Substitutions in a minibinder directed at Rhizobium acylphosphatase

The target is acylphosphatase from Rhizobium.

Target sequence: MIRSRQNELRERIAILGDVSSASFVPWIRRHADKLGLSQDFLQAGAERIELEVAGPVELIDMLEMACSLGPIDVWVDEIQRRIVDPISTPKSERHPT

Starting binder sequence: SRRERKRERFFELLGDKADRIRERPEDPERYIRAIKTAARFFAEEEWYIDAAKYLLEKLRSLLEDADESLAALVREAIEEIEELIRRR

Predicted starting complex, target first:
Amino acid sequence: MIRSRQNELRERIAILGDVSSASFVPWIRRHADKLGLSQDFLQAGAERIELEVAGPVELIDMLEMACSLGPIDVWVDEIQRRIVDPISTPKSERHPT
Amino acid sequence: SRRERKRERFFELLGDKADRIRERPEDPERYIRAIKTAARFFAEEEWYIDAAKYLLEKLRSLLEDADESLAALVREAIEEIEELIRRR
Repeated sequence: MIRSRQNELRERIAILGDVSSASFVPWIRRHADKLGLSQDFLQAGAERIELEVAGPVELIDMLEMACSLGPIDVWVDEIQRRIVDPISTPKSERHPT
Repeated sequence: SRRERKRERFFELLGDKADRIRERPEDPERYIRAIKTAARFFAEEEWYIDAAKYLLEKLRSLLEDADESLAALVREAIEEIEELIRRR
């Protein structure tokens, strides 16, 4: 696959349930790293975790599946996904520095 | 048990997503790459090995309907995943 010209898909993910375990956010980070997804955590509370991820949609699907399983002390009720508008950069505006 | 329910829910989701991707044959090479990436990911985590084996079975099933060029890609993916599972 030629990756140099592929725009990444960016999604906002909300994970809902009993998700307060201190091990869950590091667990999510490790799995996103293994899948090659960029990640940015926005919120991590007792019943809700929000993050943004970017990468191929099939790999975001895999992250969702992993999160639905999660560590043994976590229970996920629902995962919500929403595509975030990507920022398009015209080629004439790219700056090699 | 709670662990058993989590595994059942996980495999239902995995099957649903794998079947959904198969229903869109616009880019079968991309589908095979996605399945291979997922299987490698699961095979590297010992407690996920059954998920890797499940995806291997999906690839074997695809082989039955594959044309000549797709069959070559599927066989290559199967061999790679089988080796990853064997190494664990």

All structures and effects on binding described here come from computational prediction, not from laboratory measurement.

Round 1. Predicted affinity for the target after Arg5Ile/Arg30Leu: improved. The starting binder has no reliable placement, whereas the variant docks with Ile5, in its first helix, against target Trp75 and Leu30, in its second, against target Pro56 and Glu58. Nonpolar side chains plausibly suit the tryptophan and proline rings better than arginines, though their separate contributions are unknown. The variant becomes the template, the design on which further substitutions are made.

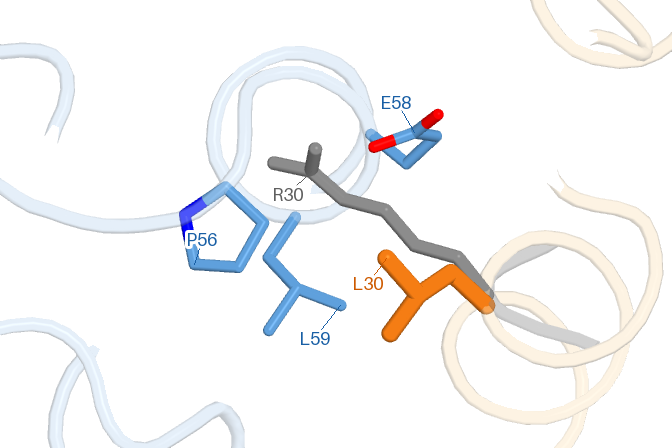
Arg30Leu near target Pro56, Glu58 and Leu59, with the old binder laid onto the new pose (old side chain gray, new orange, target residues blue). Dashes in these pictures mark polar contacts in a single prediction; the text goes by what most predictions agree on, which may be fewer bonds.

Round 2. Modelled binding strength for the Ile5Leu/Lys6Met variant seems lower than for the template, which is retained. The variant cannot be placed reliably. In the template, Ile5 touches target Trp75, while Lys6 lies against Leu69 and Trp75 and hydrogen-bonds to the target backbone at Leu69, Pro71 and Val74. Methionine cannot donate these bonds, a likely cause, although Ile5Leu may contribute.

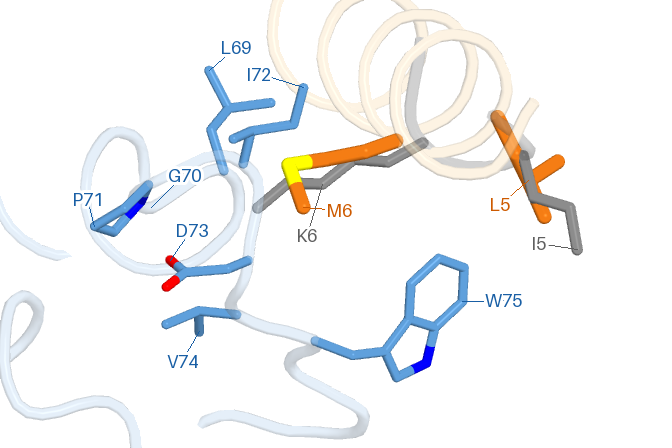
Ile5Leu/Lys6Met laid onto the earlier pose, beside the target stretch from Leu69 to Trp75.

Round 3. With Arg3Trp/Leu13Glu in place, the target is predicted to be engaged about as well as by the template. In the first helix, Trp3 rests on target Ile72 as arginine did. Leu13 had no persistent partner, and Glu13 sits near the like-charged target Glu64 without an evident net penalty. Neither substitution is kept.

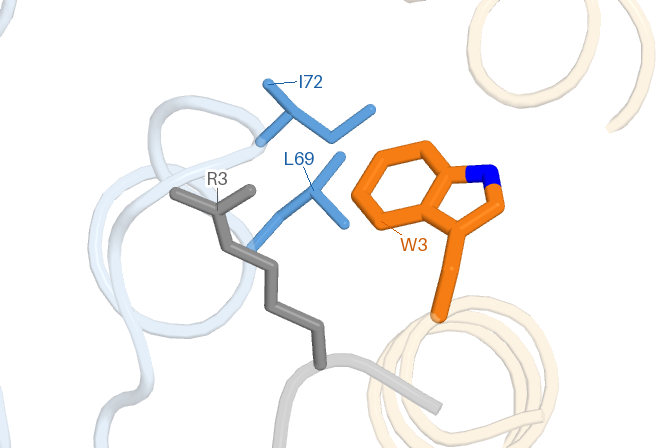
Arg3Trp near target Leu69 and Ile72, with the old binder laid onto the new pose.

Round 4. Predicted affinity after Glu44Trp: reduced. Glu44, in the binder's second helix, forms a salt bridge with target Lys34, and the tryptophan variant has no dependable docking position. The cause could be the bulky indole, the lost charge or both. The template stands.

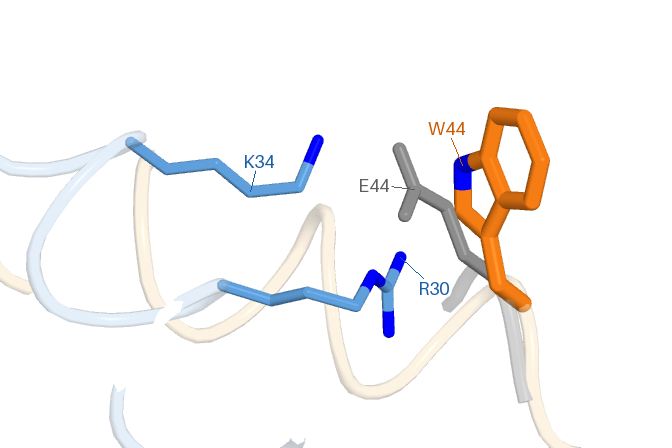
Glu44Trp laid onto the earlier pose, near target Arg30 and Lys34.

Round 5. Computed binding strength for the Phe41Leu/Trp47Asp/Ala51Val variant seems far higher than for the template, which it replaces. In the second helix, Phe41 touched target Trp27, Arg30, His31 and Lys34. Leu41 keeps His31 and Lys34, while binder Phe42 now meets Trp27 and His31. Loop residue 47 gives up its contact with target Ile72, and Val51 in the third helix reaches target Leu69, which alanine did not. Better nonpolar packing may explain the gain, but no substitution is isolated. Binder Glu26 also gains a hydrogen bond to target Asn7, and the Glu44 salt bridge disappears, so that bridge appears dispensable here.

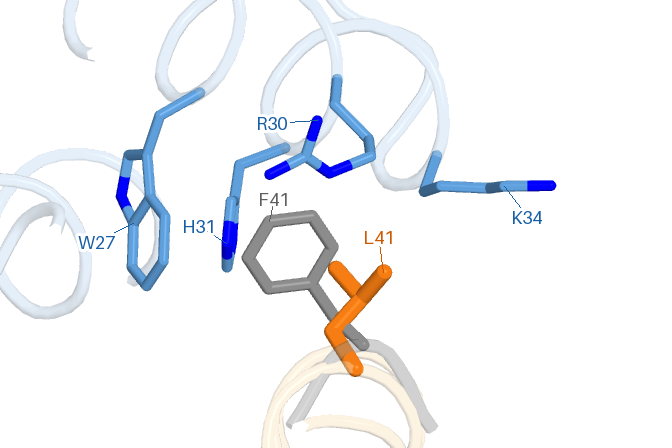
Phe41Leu with target Trp27, Arg30, His31 and Lys34.

Round 6. With Lys17Phe in place, the target is predicted to be engaged far better than by the template. Lys17, in the first helix, touched only target Met65, whereas the phenyl ring lies across Asp61, Met62 and Met65. Flexible, sulfur-containing methionine side chains pack well against aromatic rings, which probably accounts for the gain. Binder Arg9 adds a hydrogen bond to the backbone of target Ser68, and Glu26 loses its bond to target Asn7. Phe17 is carried forward.

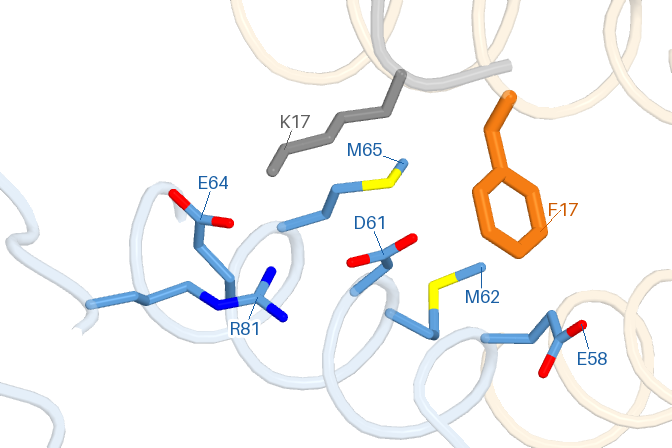
Lys17Phe with target Glu58, Asp61, Met62, Glu64, Met65 and Arg81.

Round 7. Predicted affinity after Leu13Arg: essentially unchanged. Arg13 preserves the contact with target Met65 and adds a salt bridge to target Glu64. Nearby contacts rearrange: binder Leu14 reaches target Met62 and Lys6 trades one backbone partner for another, but Arg2 and Ile5 lose target Asp18 and Trp75, respectively. These changes may cancel out. Together with round 3, this suggests that charge at position 13 matters little. Leu13 stays.

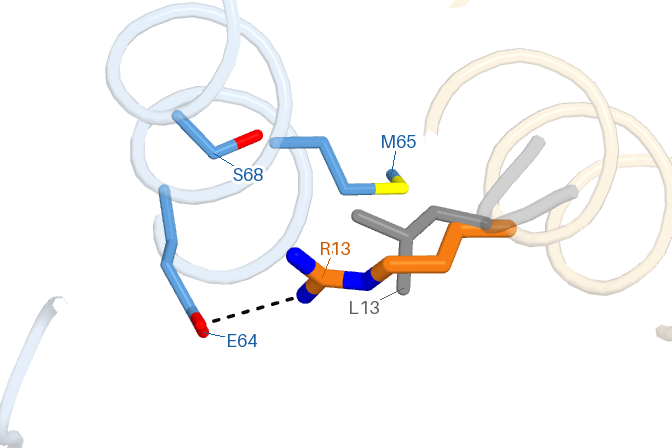
Leu13Arg with target Glu64, Met65 and Ser68.

Round 8. Modelled binding strength for the Arg9Glu/Leu13Ala/Phe17Ile variant seems far lower than for the template. No reliable complex emerges, and the variant is dropped. Glutamate cannot replace the hydrogen bonds that Arg9 donates to the target backbone at Ser68 and Val76. The smaller Ala13 and Ile17 would also be expected to cover less of the surface around target Met65. Any of these first-helix changes could be responsible.

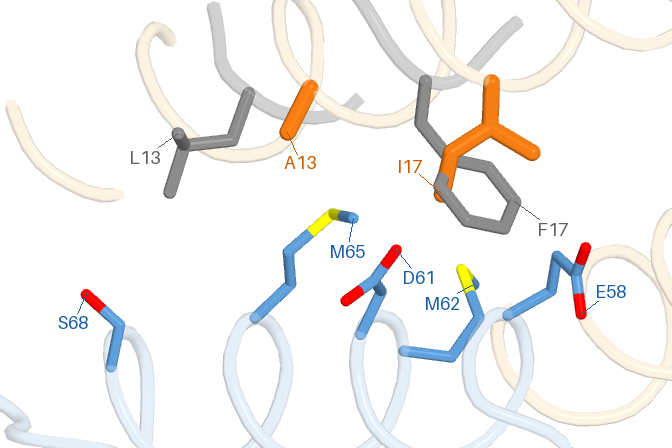
Leu13Ala and Phe17Ile with target Glu58, Asp61, Met62, Met65 and Ser68.

Round 9. With Phe10Ala/Leu30Glu in place, the target is predicted to be engaged far worse than by the template, which is kept. Phe10, in the first helix, spans target Met65 and Leu69, but alanine reaches only Leu69. Leu30 lay against target Arg5, Pro56, Glu58 and Leu59, whereas Glu30 brings a negative charge close to Glu58. Lost packing and repulsion probably both contribute. The Glu44 salt bridge returns, but other contacts of binder Arg2, Arg9 and Phe17 lapse.

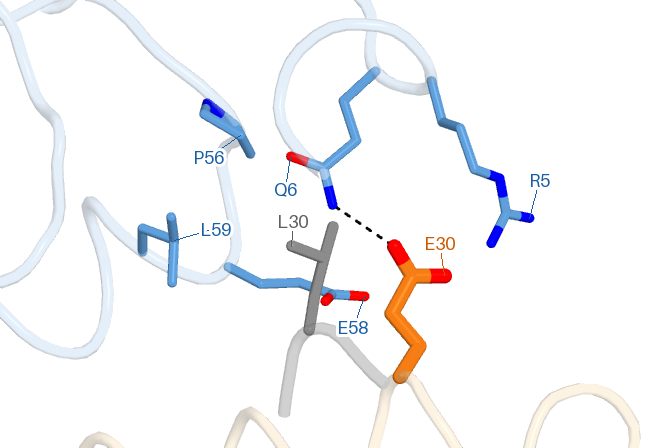
Leu30Glu with target Arg5, Gln6, Pro56, Glu58 and Leu59.

Round 10. Predicted affinity after Arg3Gln/Asp27Ser: improved. Gln3 keeps the packing against target Ile72 and adds a hydrogen bond to its backbone. Binder position 27, in a loop, has no lasting target contact as either aspartate or serine. The new bond is the more visible explanation, although an indirect effect of Ser27 is possible. Both substitutions enter the template.

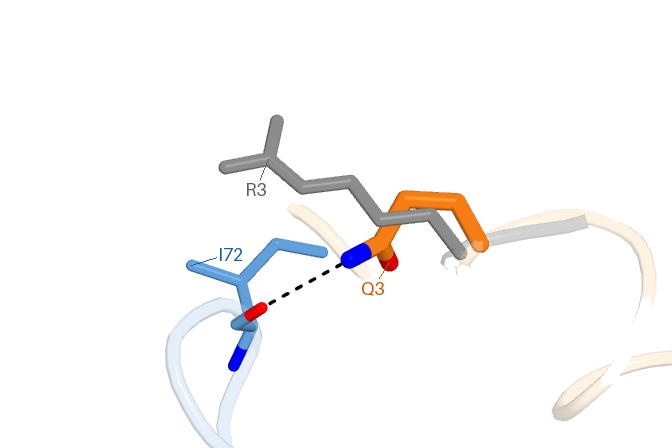
Arg3Gln with target Ile72.

Round 11. Computed binding strength for the Phe10Met/Leu30Val variant seems far lower than for the template. Met10 touches target Leu69 but loses Met65, as alanine did. The shorter Val30 contacts target Glu58 and Leu59 but not Pro56. Binder Tyr31 gains a hydrogen bond to target Asp61, while Gln3, Lys6 and Arg9 each give up bonding to the target backbone. Nonpolar character alone therefore seems insufficient at one or both substituted positions. The variant is set aside.

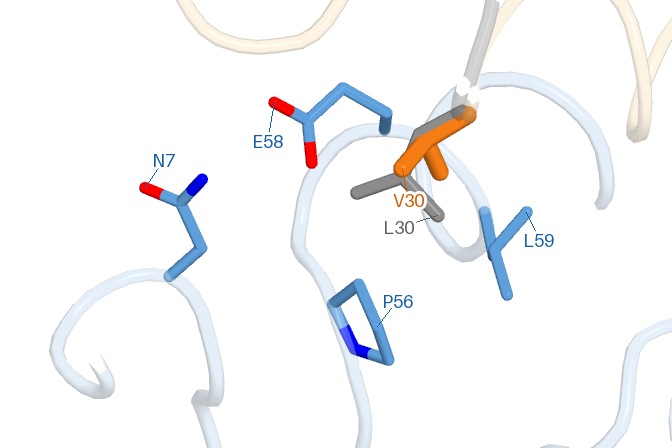
Leu30Val with target Asn7, Pro56, Glu58 and Leu59.

Round 12. With Arg33Gln/Glu45Asp in place, the target is predicted to be engaged about as well as by the template. Position 33, in the second helix, only grazes target Leu35 and Leu59 with either side chain. Loop residue Glu45 packs against and hydrogen-bonds to target Trp27, which the shorter aspartate scarcely reaches. Binder Lys6 also loses its bond to the target Ile72 backbone. These losses appear tolerable, and the template is unchanged.

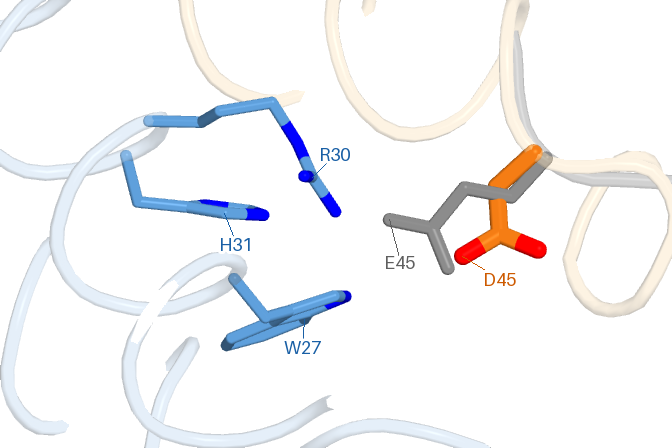
Glu45Asp with target Trp27, Arg30 and His31.

Round 13. Predicted affinity after Gln3Glu/Ser27Asn/Ala34Leu: greatly reduced. Glu3 lacks the amide donor of glutamine and loses the bond to target Ile72, while Asn27 stays clear of the target. In the second helix, Ala34 sat against target Met62, and leucine touches Glu58 as well. The binder shifts, losing backbone bonds from Lys6 and Arg9 and the packing of Tyr31 on target Glu58. Crowding by Leu34 is a plausible but unisolated cause. None of the substitutions is adopted.

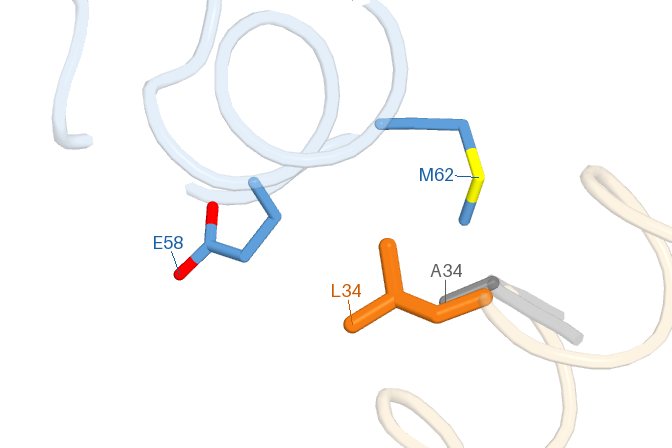
Ala34Leu near target Glu58 and Met62, with the old binder laid onto the new pose.

Round 14. Modelled binding strength for the Arg2Lys/Gln3Asn/Thr37Ser variant seems lower than for the template, which stands. Lys2 stays on target Trp75 but loses the salt bridge to Asp18, and Asn3 touches target Ile72 without bonding to it, perhaps because both side chains are shorter. In the second helix, Ser37 retains packing on target Lys34 and Leu35 and adds a hydrogen bond to the Lys34 backbone. This apparently fails to offset the losses, which extend to contacts of binder Lys6, Arg9 and Tyr48.

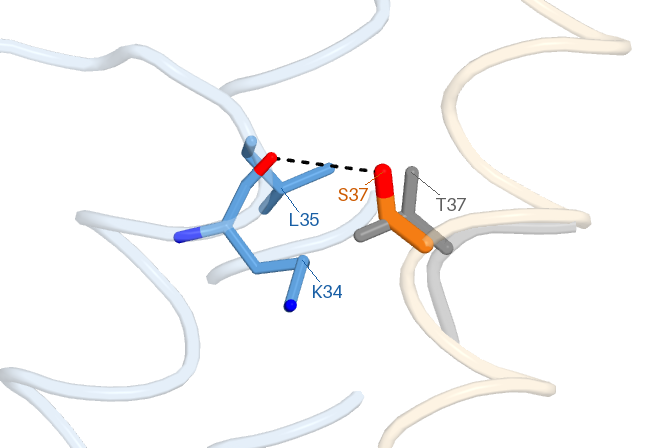
Thr37Ser with target Lys34 and Leu35.

Round 15. With Gln3Val/Lys6Gln in place, the target is predicted to be engaged far worse than by the template. The variant finds no reliable placement and is discarded. Valine cannot make the Gln3 hydrogen bond, and a shorter, neutral glutamine is unlikely to reproduce the bonds from Lys6 to the target backbone at Leu69, Pro71, Ile72 and Val74. As in round 2, the result points toward Lys6 without isolating it.

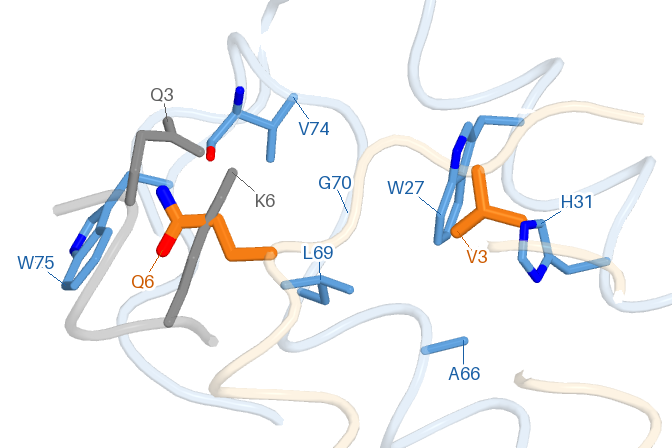
Gln3Val/Lys6Gln laid onto the earlier pose, with target Trp27, His31, Ala66, Leu69, Gly70, Val74 and Trp75.

Round 16. Predicted affinity after Gln3Trp/Arg9Ser: greatly reduced. Docking again becomes uncertain, and the template is retained. Tryptophan forgoes the glutamine bond to target Ile72, and serine is probably too short to reach the target backbone at Ser68 and Val76. Because Trp3 was tolerated in round 3, albeit in an earlier template, loss of Arg9 is the likelier cause.

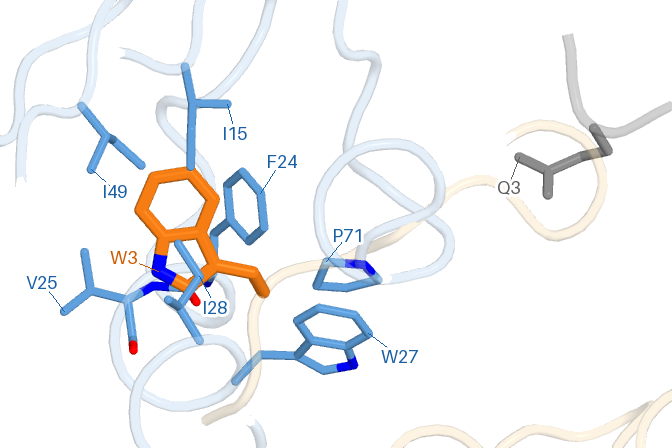
Gln3Trp laid onto the earlier pose, with target Ile15, Phe24, Val25, Trp27, Ile28, Ile49 and Pro71.

Round 17. Computed binding strength for the Leu14Val/Leu30Phe/Ala34Glu variant seems far lower than for the template. Val14, in the first helix, only brushes target Met65, on which leucine packed. Phe30 loses target Pro56 and Glu58. Glu34 replaces the alanine packing on target Met62 with marginal contact to Glu58 and Met62. Binder Glu44 and Glu45 gain salt bridges to target Lys34 and Arg30, but Lys6 and Arg9 lose backbone bonds. The new charge pairs apparently cannot compensate for the poorer fit, and the variant is not kept.

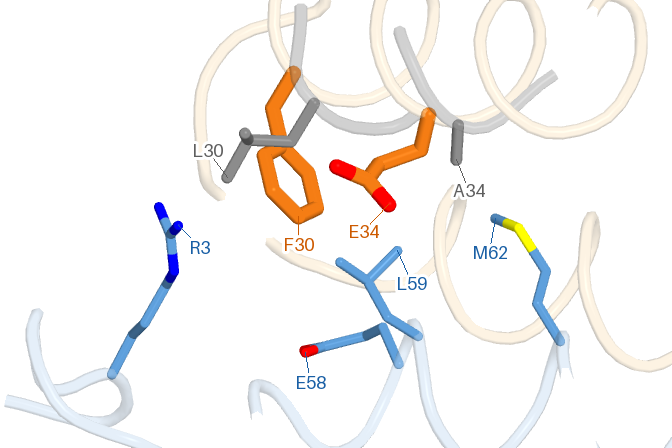
Leu30Phe and Ala34Glu near target Arg3, Glu58, Leu59 and Met62, with the old binder laid onto the new pose.

The best design is the template from round 10, carrying Arg3Gln/Arg5Ile/Lys17Phe/Asp27Ser/Arg30Leu/Phe41Leu/Trp47Asp/Ala51Val. It has a confidently modelled interface and is predicted to bind far better than the starting binder.

Final binder sequence: SRQEIKRERFFELLGDFADRIRERPESPELYIRAIKTAARLFAEEEDYIDVAKYLLEKLRSLLEDADESLAALVREAIEEIEELIRRR

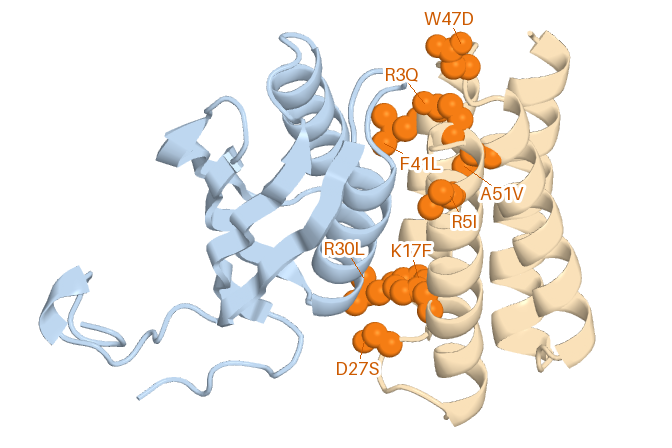
The whole final complex, with the target pale blue, the binder pale orange and side chains that differ from the start as orange spheres.

The predictions favor a binder that covers target Met62, Met65 and Leu69 with well-fitted nonpolar side chains. Phe17 has the clearest support, since its gain comes from a single substitution, while the other preferences are inferred from combined changes and contacts. Phe10, Leu14 and Val51 share this surface, and a small alanine appears to suit position 34, facing Met62. Around it, the models favor binder Leu30 against target Pro56 and Glu58, Ile5 against Trp75, and Leu41 with Phe42 against the helix bearing Trp27 and His31.

The target backbone from Ser68 to Val76 appears to call for hydrogen-bond donors with sufficient reach, supplied by binder Lys6, Arg9 and Gln3. Binder positions 13, 33 and 45 seem more permissive. The predictions disfavor variants that replace Lys6, Arg9 or Phe10, enlarge Ala34, put tryptophan at position 44, or exchange Leu30 for an acidic, shorter or aromatic residue. They give no support to adding salt bridges at the expense of nonpolar packing and backbone hydrogen bonds.